The target was a bacterial DUF7768 domain-containing protein.

Target sequence: MNITKTNETNIEQKKSEEKKIVFICSPFAGDIEGNTERARRYGRFAVTKNAIPIIPHLMYPQFLCEDEPEERKLGLAMGLVLLSKCQELWVFGGKVTSGMAVEIDKAKSVNMPIRYFDTHCKPVGGMR

Starting nanobody, numbered sequentially along the chain: EVQLVESGGGLVQAGGSLRLSCVASGIIKNTMFTAWYRQPPGNERDWVATIFDGFEFYADSVKGRFTVSRDNAKNTLYLQMNSLEPEDTATYYCWDDILRIWGQGTLVTVSS

In silico complex, binder last:
Amino acid sequence: MNITKTNETNIEQKKSEEKKIVFICSPFAGDIEGNTERARRYGRFAVTKNAIPIIPHLMYPQFLCEDEPEERKLGLAMGLVLLSKCQELWVFGGKVTSGMAVEIDKAKSVNMPIRYFDTHCKPVGGMR
Amino acid sequence: EVQLVESGGGLVQAGGSLRLSCVASGIIKNTMFTAWYRQPPGNERDWVATIFDGFEFYADSVKGRFTVSRDNAKNTLYLQMNSLEPEDTATYYCWDDILRIWGQGTLVTVSS
């Protein structure tokens, strides 16, 4: 009689203990090599914090042509879809770029928690 | 070669308005200039405003005072700056995300 309830409770507890899926928001265009290297470090940082990082600007350039406006727009749009499926937005670097502003605005519109870090992965501004 | 050319800068008194324009010269294939940045004297370049997919995004410091817009027929990006403050003094730049180039910049000076 209680096996079904126990299993449902255990499943719910396991789900609540699962790692958070976080979107890595960092500079996208410009210094591609430097930004890619920094994004890799931000991804590693998220792993050390027991989170699952989603980093579209490490993924989409592997198979989208960033030099074509329609493919660049597609990558940005798909990134926003992925963002909507994340639990938190983690913003890195001390400056907001055009692409980051779009992602930050989306996160705010759905009341997603946003955390800010500098380029050395130190918290800045906190949860505010 | 493609160049981004900003214009419309100048000297204006606090509370005044200016409209900046950015156009691409040369072959206009594969461009995506949708953002304004500014560089205050002695400081780094900061993001100001972006228009993307019909939506407008603004830095907090300019929200409510600046309006970004685009005329696709003229391939021109605009920045309408109202209620200007001395802190808005900067060289304003247009940025192309595809070509990864800046325009030459247009200086805006706001006197008190």
């Amino acid at each position: 009689m209680n096996i079904t309830k126990t299993n449902e409770t255990n499943i719910e507890q396991k789900k609540s203990e699962e790692k958070k899926i976080v979107f890595i928001c960092s500079p996208f265009a410009g210094d591609i090599e430097g930004n890619t290297e920094r994004a890799r470090r931000y991804g590693r940082f998220a792993v050390t914090k027991n989170a699952i990082p989603i980093i579209p600007h490490l993924m989409y350039p592997q198979f989208l042509c960033e030099d074509e406006p329609e493919e660049r727009k597609l990558g940005l749009a798909m990134g926003l879809v992925l963002l909507s499926k994340c639990q938190e937005l983690w913003v890195f670097g001390g400056k907001v770029t055009s692409g980051m502003a779009v992602e930050i605005d989306k996160a705010k519109s759905v009341n997603m928690p946003i955390r800010y870090f500098d380029t050395h992965c130190k918290p800045v501004g906190g949860m505010r | 070669e493609v160049q981004l050319v900003e214009s419309g800068g100048g000297l204006v008194q606090a509370g005044g308005s200016l409209r900046l324009s950015c156009v691409a010269s040369g072959i206009i294939k594969n461009t995506m200039f949708t953002a304004w940045y500014r560089q205050p004297p002695g400081n780094e370049r900061d993001w100001v405003a972006t228009i993307f997919d019909g939506f407008e995004f603004y830095a907090d410091s300019v929200k409510g005072r600046f309006t970004v817009s685009r005329d696709n027929a003229k391939n021109t990006l605009y920045l309408q700056m109202n209620s200007l403050e001395p802190e808005d003094t900067a060289t304003y730049y247009c940025w192309d995300d595809i070509l990864r180039i800046w325009g030459q910049g247009t200086l805006v000076t706001v006197s008190s």

All structures and binding effects described here were predicted by a model, and none was measured experimentally.

The first variant carried I98W in the binder's CDR3, where the isoleucine had rested against target D67, P69 and R72. Predicted affinity was essentially unchanged, and the starting design remained the parent. The tryptophan lay against target R72, K73 and L76 and made a backbone hydrogen bond to R72, but the salt bridges from binder D97 to R72 and from binder R100 to D67 were lost. The gains and losses may have cancelled.

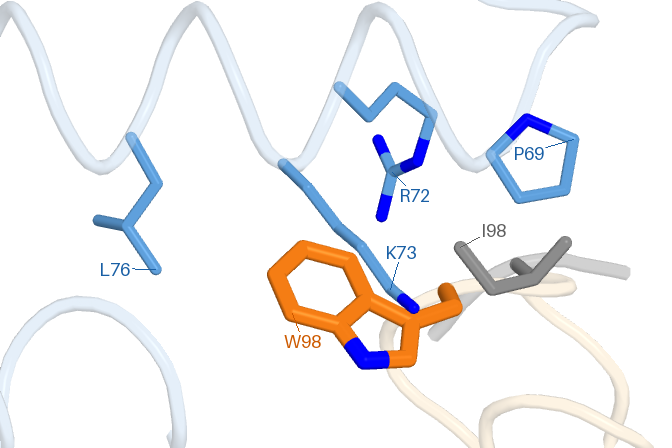
I98W near target P69, R72, K73 and L76, with the old binder laid onto the new pose, the old side chain gray, the new one orange and target residues blue. Throughout, dashed lines are the polar contacts of just the one model drawn; the discussion ignores those that don't recur across predictions.

D97E added a methylene to the CDR3 aspartate that formed a salt bridge with target R72. This replacement was predicted to stabilize the complex greatly, and the variant became the parent. The glutamate kept the salt bridge and added a backbone hydrogen bond to R72. Elsewhere, binder F33 gained packing against target S98 and V102, and binder Y37 against S98, while binder F52 left target L76. The longer side chain probably let the charges pair with the nanobody seated more favorably.

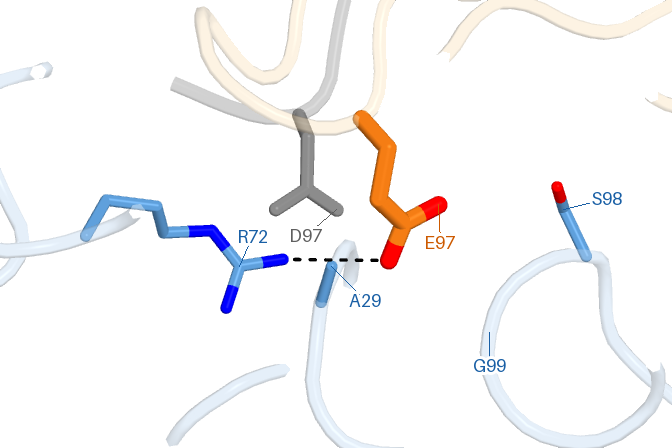
D97E with target A29, R72, S98 and G99.

R100Q removed a positive charge from CDR3. In the parent, this arginine touched target A29 and E66, hydrogen-bonded to the E66 backbone and paired with D67, though it also lay near the like-charged target R72. The variant was inferior by the score. Glutamine retained only the A29 contact, suggesting that any relief from repulsion was worth less than the bonds to the two acidic residues.

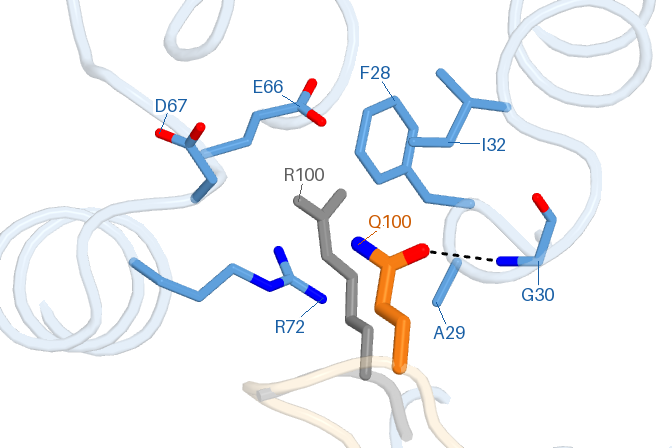
R100Q among target A29, E66, D67, R72 and their neighbors.

Next door, L99D put a carboxylate in place of the binder leucine that leaned on target P69. Predicted affinity was lower than the parent's. The aspartate found no lasting partner, binder E97 lost its backbone hydrogen bond to target R72, and binder I98 came away from target K73. A proline ring offers a charged group little, and a new contact between binder K29 and P69 apparently did not compensate.

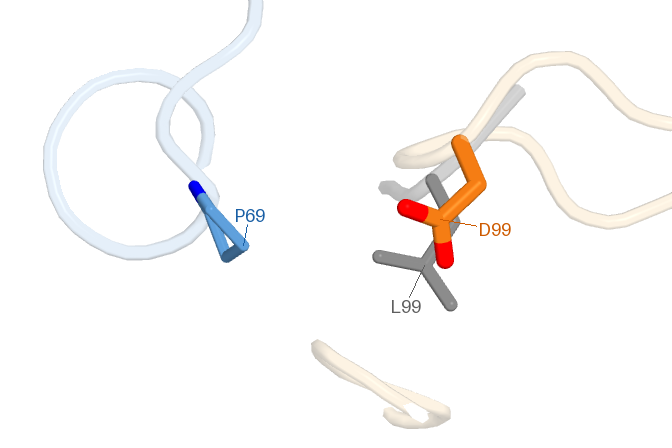
L99D beside target P69.

In E97S, a small neutral side chain replaced the binder glutamate that held target R72 through a salt bridge and a backbone hydrogen bond. The result was far inferior by the score. The nanobody could no longer be placed on the target with confidence, so there were no reliable contacts to inspect. Serine has neither the charge nor the reach of glutamate, and the loss of the R72 pairing was the likely cause.

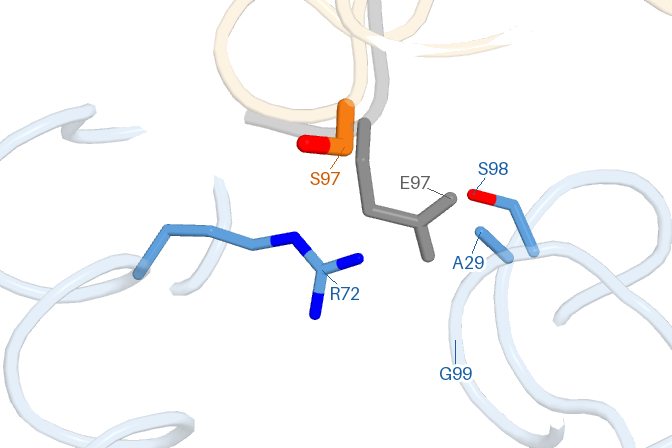
E97S laid onto the parent's pose, with target A29, R72, S98 and G99.

R100Y exchanged the binder arginine that engaged target A29, E66 and D67 for an aromatic residue. By the score it was level with the parent, which was retained. The tyrosine packed against target A29 and R72 and hydrogen-bonded to both E66 and R72. It gave up the D67 salt bridge but turned a repulsive neighbor into a partner, which plausibly made for an even trade.

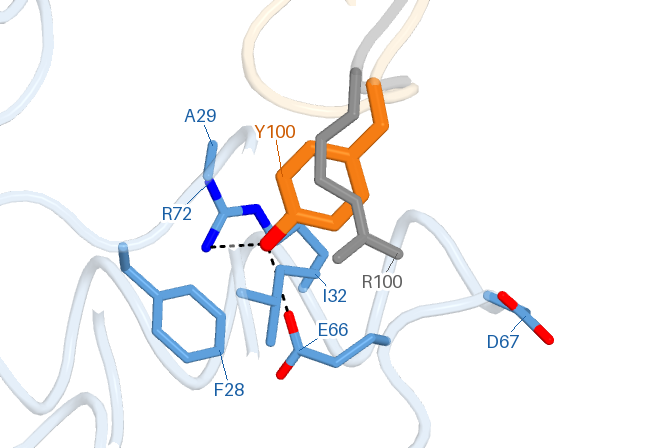
R100Y and the target surface around A29, E66, D67 and R72.

I98T placed a smaller, polar residue where the binder isoleucine nestled against target P69, R72 and K73. It was predicted to destabilize the complex severely. Threonine still reached P69 and R72 but not K73. Binder E97 lost its backbone hydrogen bond to R72, framework E44 lost a salt bridge to target K95, and binder F52 moved from target L80 to L76. Nonpolar bulk here seemed to help position the nanobody well beyond CDR3.

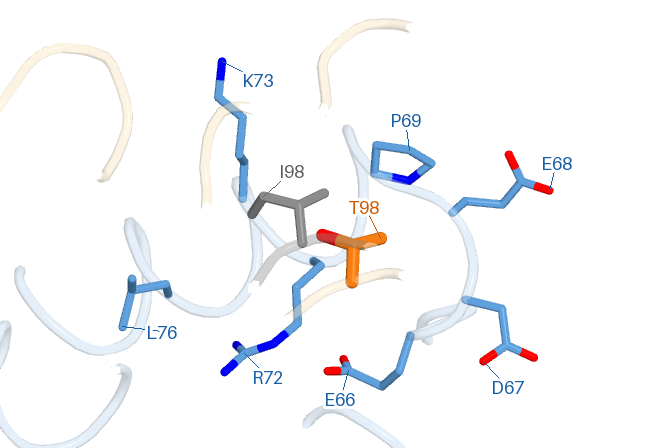
I98T with nearby target residues, including P69, R72, K73 and L76.

In CDR1, F33N removed a phenyl ring that contacted target L76, S98 and V102. Predicted affinity stayed about the same, and the replacement was not carried forward. The asparagine made no persistent contact with the target, so the ring may have contributed less than its packing suggested.

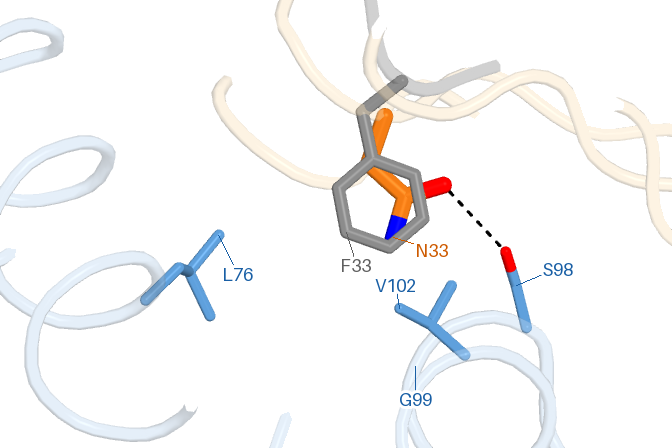
F33N with target L76, S98, G99 and V102.

L99K introduced a positive charge at the binder leucine lying on target P69. This variant was inferior to the parent by the score. Like aspartate, lysine had no stable target contact, and again binder E97 lost its backbone bond to target R72 and binder I98 its contact with target K73. Since opposite charges had similar effects, the missing hydrophobic contact was a likelier explanation than the sign of the charge.

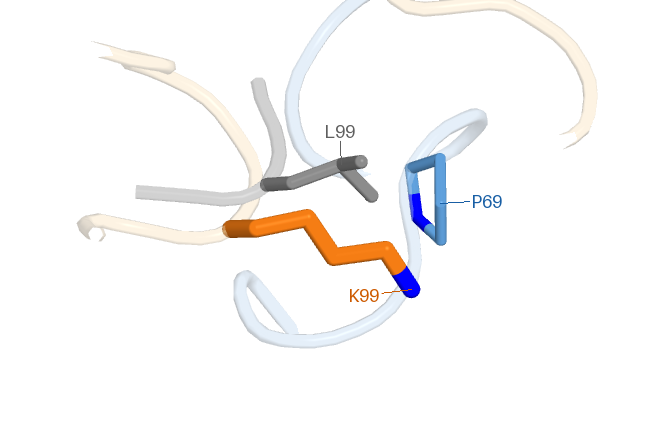
L99K next to target P69.

With I98P, a proline took the place of the CDR3 isoleucine that spanned target P69, R72 and K73. Predicted affinity was much lower. The proline touched only P69, while binder W95 lost its contact with target A29 and binder E44 its salt bridge to target K95. As with threonine, the side chain was probably too small to cover this stretch of helix, and proline may also have constrained the loop unfavorably.

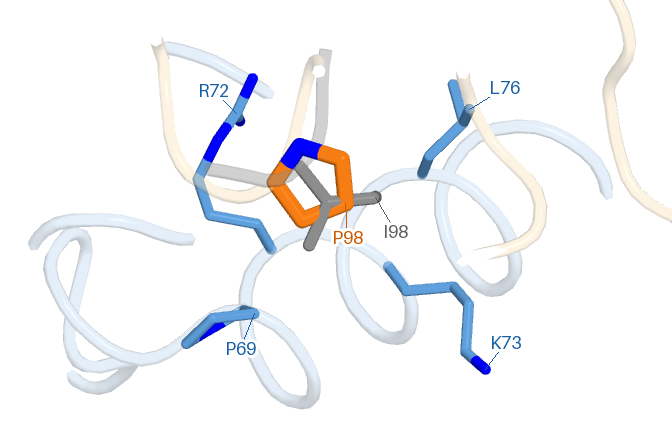
I98P with target P69, R72, K73 and L76.

R100N substituted a short amide for the binder arginine that touched target A29 and bonded to E66 and D67. The change was predicted to destabilize the complex. Asparagine made only a hydrogen bond to the backbone of target G30, and binder L99 slipped off target P69. Taken with glutamine and tyrosine, this suggested that the position could do without a charge, provided the side chain still bonded to E66 and a neighboring charged residue.

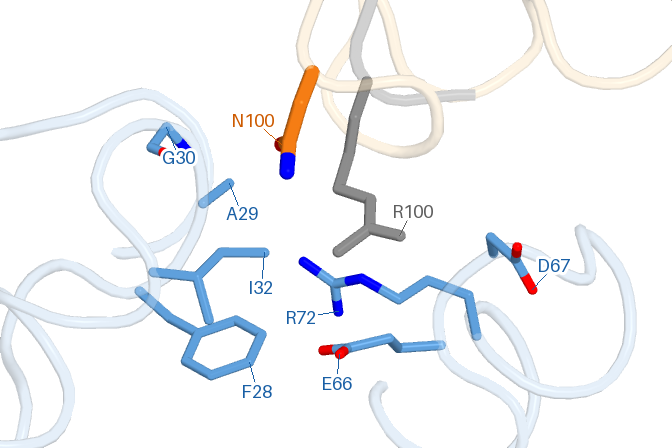
R100N amid target residues including A29, G30, E66 and D67.

W95Y reduced the size of the CDR3 aromatic that sat against target A29. The variant was neither clearly superior nor inferior by the score, so the parent stood. Tyrosine only grazed A29, and binder R100 lost its packing against target A29 and E66. Close packing on this alanine appeared to matter little.

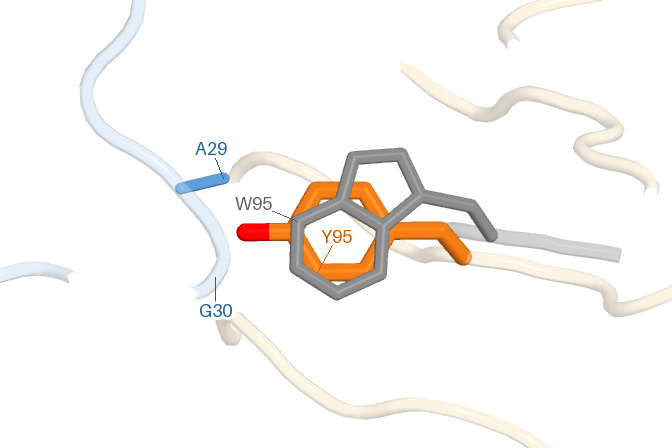
W95Y near target A29 and G30.

F33Q put glutamine at the CDR1 position where phenylalanine met target L76, S98 and V102. Predicted affinity came out lower. The glutamine just brushed L76, while binder T31 picked up contacts with target P69 and E70. Loss of the ring alone could not account for the result, because asparagine had been tolerated, and the contacts did not explain why the two amides differed.

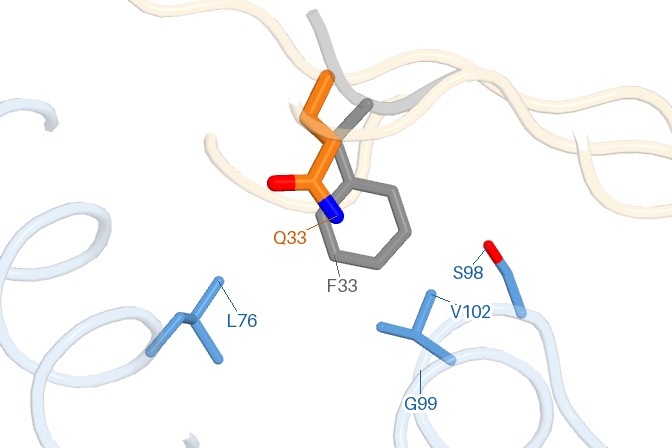
F33Q alongside target L76, S98, G99 and V102.

In CDR2, T50V swapped a hydroxyl for a methyl on the threonine that hydrogen-bonded to target S98. The model predicted that this would destabilize the complex. Valine packed against S98 without the hydrogen bond, although binder Y37 gained one to that serine. Because threonine and valine are so alike in shape, the hydroxyl was most likely what mattered.

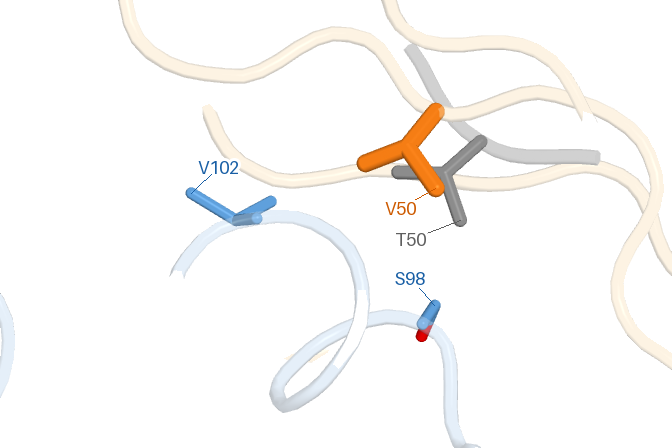
T50V with target S98 and V102.

N30F brought a large hydrophobic side chain to a CDR1 position where asparagine only skimmed target K73. There was no appreciable change in predicted affinity, and the parent was kept. The phenylalanine did not settle on the target; binder F52 regained target L76, while binder W95 and R100 both left target A29. The position was probably too peripheral for a ring to be useful.

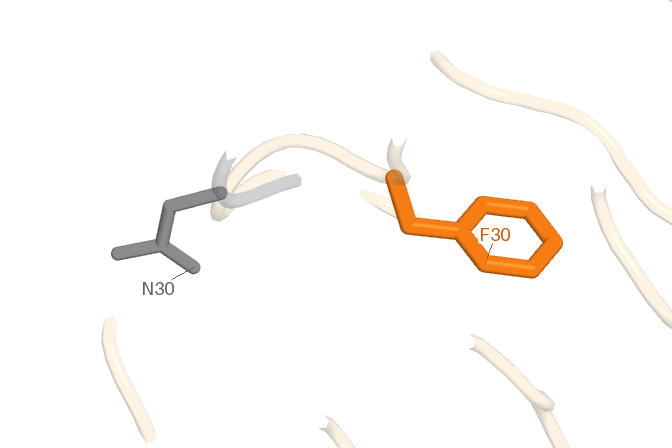
N30F, with the old binder laid onto the new pose and no target residue near enough to draw.

F57Y added a hydroxyl to the CDR2 phenylalanine that lay against target V102 and D105. Predicted affinity was higher, and the replacement was kept. The tyrosine preserved both contacts and also reached target A101. No new hydrogen bond was seen, so the gain may have come from fuller coverage of this helix, or from a polar ring tip better suited to the surroundings of D105.

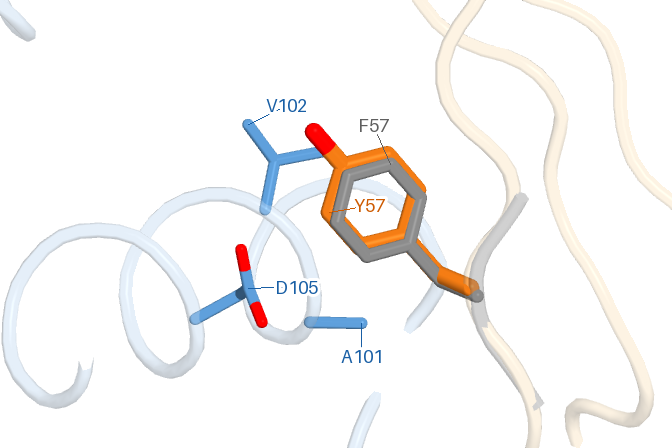
F57Y with target A101, V102 and D105.

The best design overall combined D97E and F57Y. It was far superior to the starting nanobody by the score, and its interface was predicted with confidence.

Final sequence: EVQLVESGGGLVQAGGSLRLSCVASGIIKNTMFTAWYRQPPGNERDWVATIFDGFEYYADSVKGRFTVSRDNAKNTLYLQMNSLEPEDTATYYCWDEILRIWGQGTLVTVSS

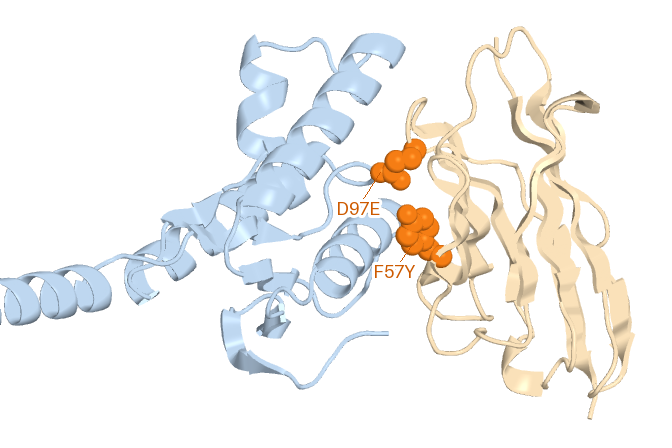
The whole final complex, with the target pale blue, the binder pale orange and the D97E and F57Y side chains as orange spheres.

Above all, the predictions favored a CDR3 fitted to the target helix bearing P69, R72 and K73. That meant glutamate at binder position 97 to pair with R72, a sizeable hydrophobic residue at 98, and leucine at 99 against P69. Position 100 did best with a long side chain able to bond with target E66 and its charged neighbors, either arginine or tyrosine. Along the target helix from S98 to D105, the model preferred the threonine hydroxyl at binder position 50 and tyrosine at 57. Binder Y37, W47 and F52 supplied further packing, and E44 and D46 paired with target K95, but none of these was varied.

The changes to avoid, by these predictions, were a short neutral residue at 97, threonine or proline at 98, either charge at 99, an amide at 100 and loss of the hydroxyl at 50. Binder positions 30 and 95 each tolerated the one replacement tried, without benefit. Position 33 accepted asparagine but not glutamine, leaving no predicted reason to give up its phenylalanine.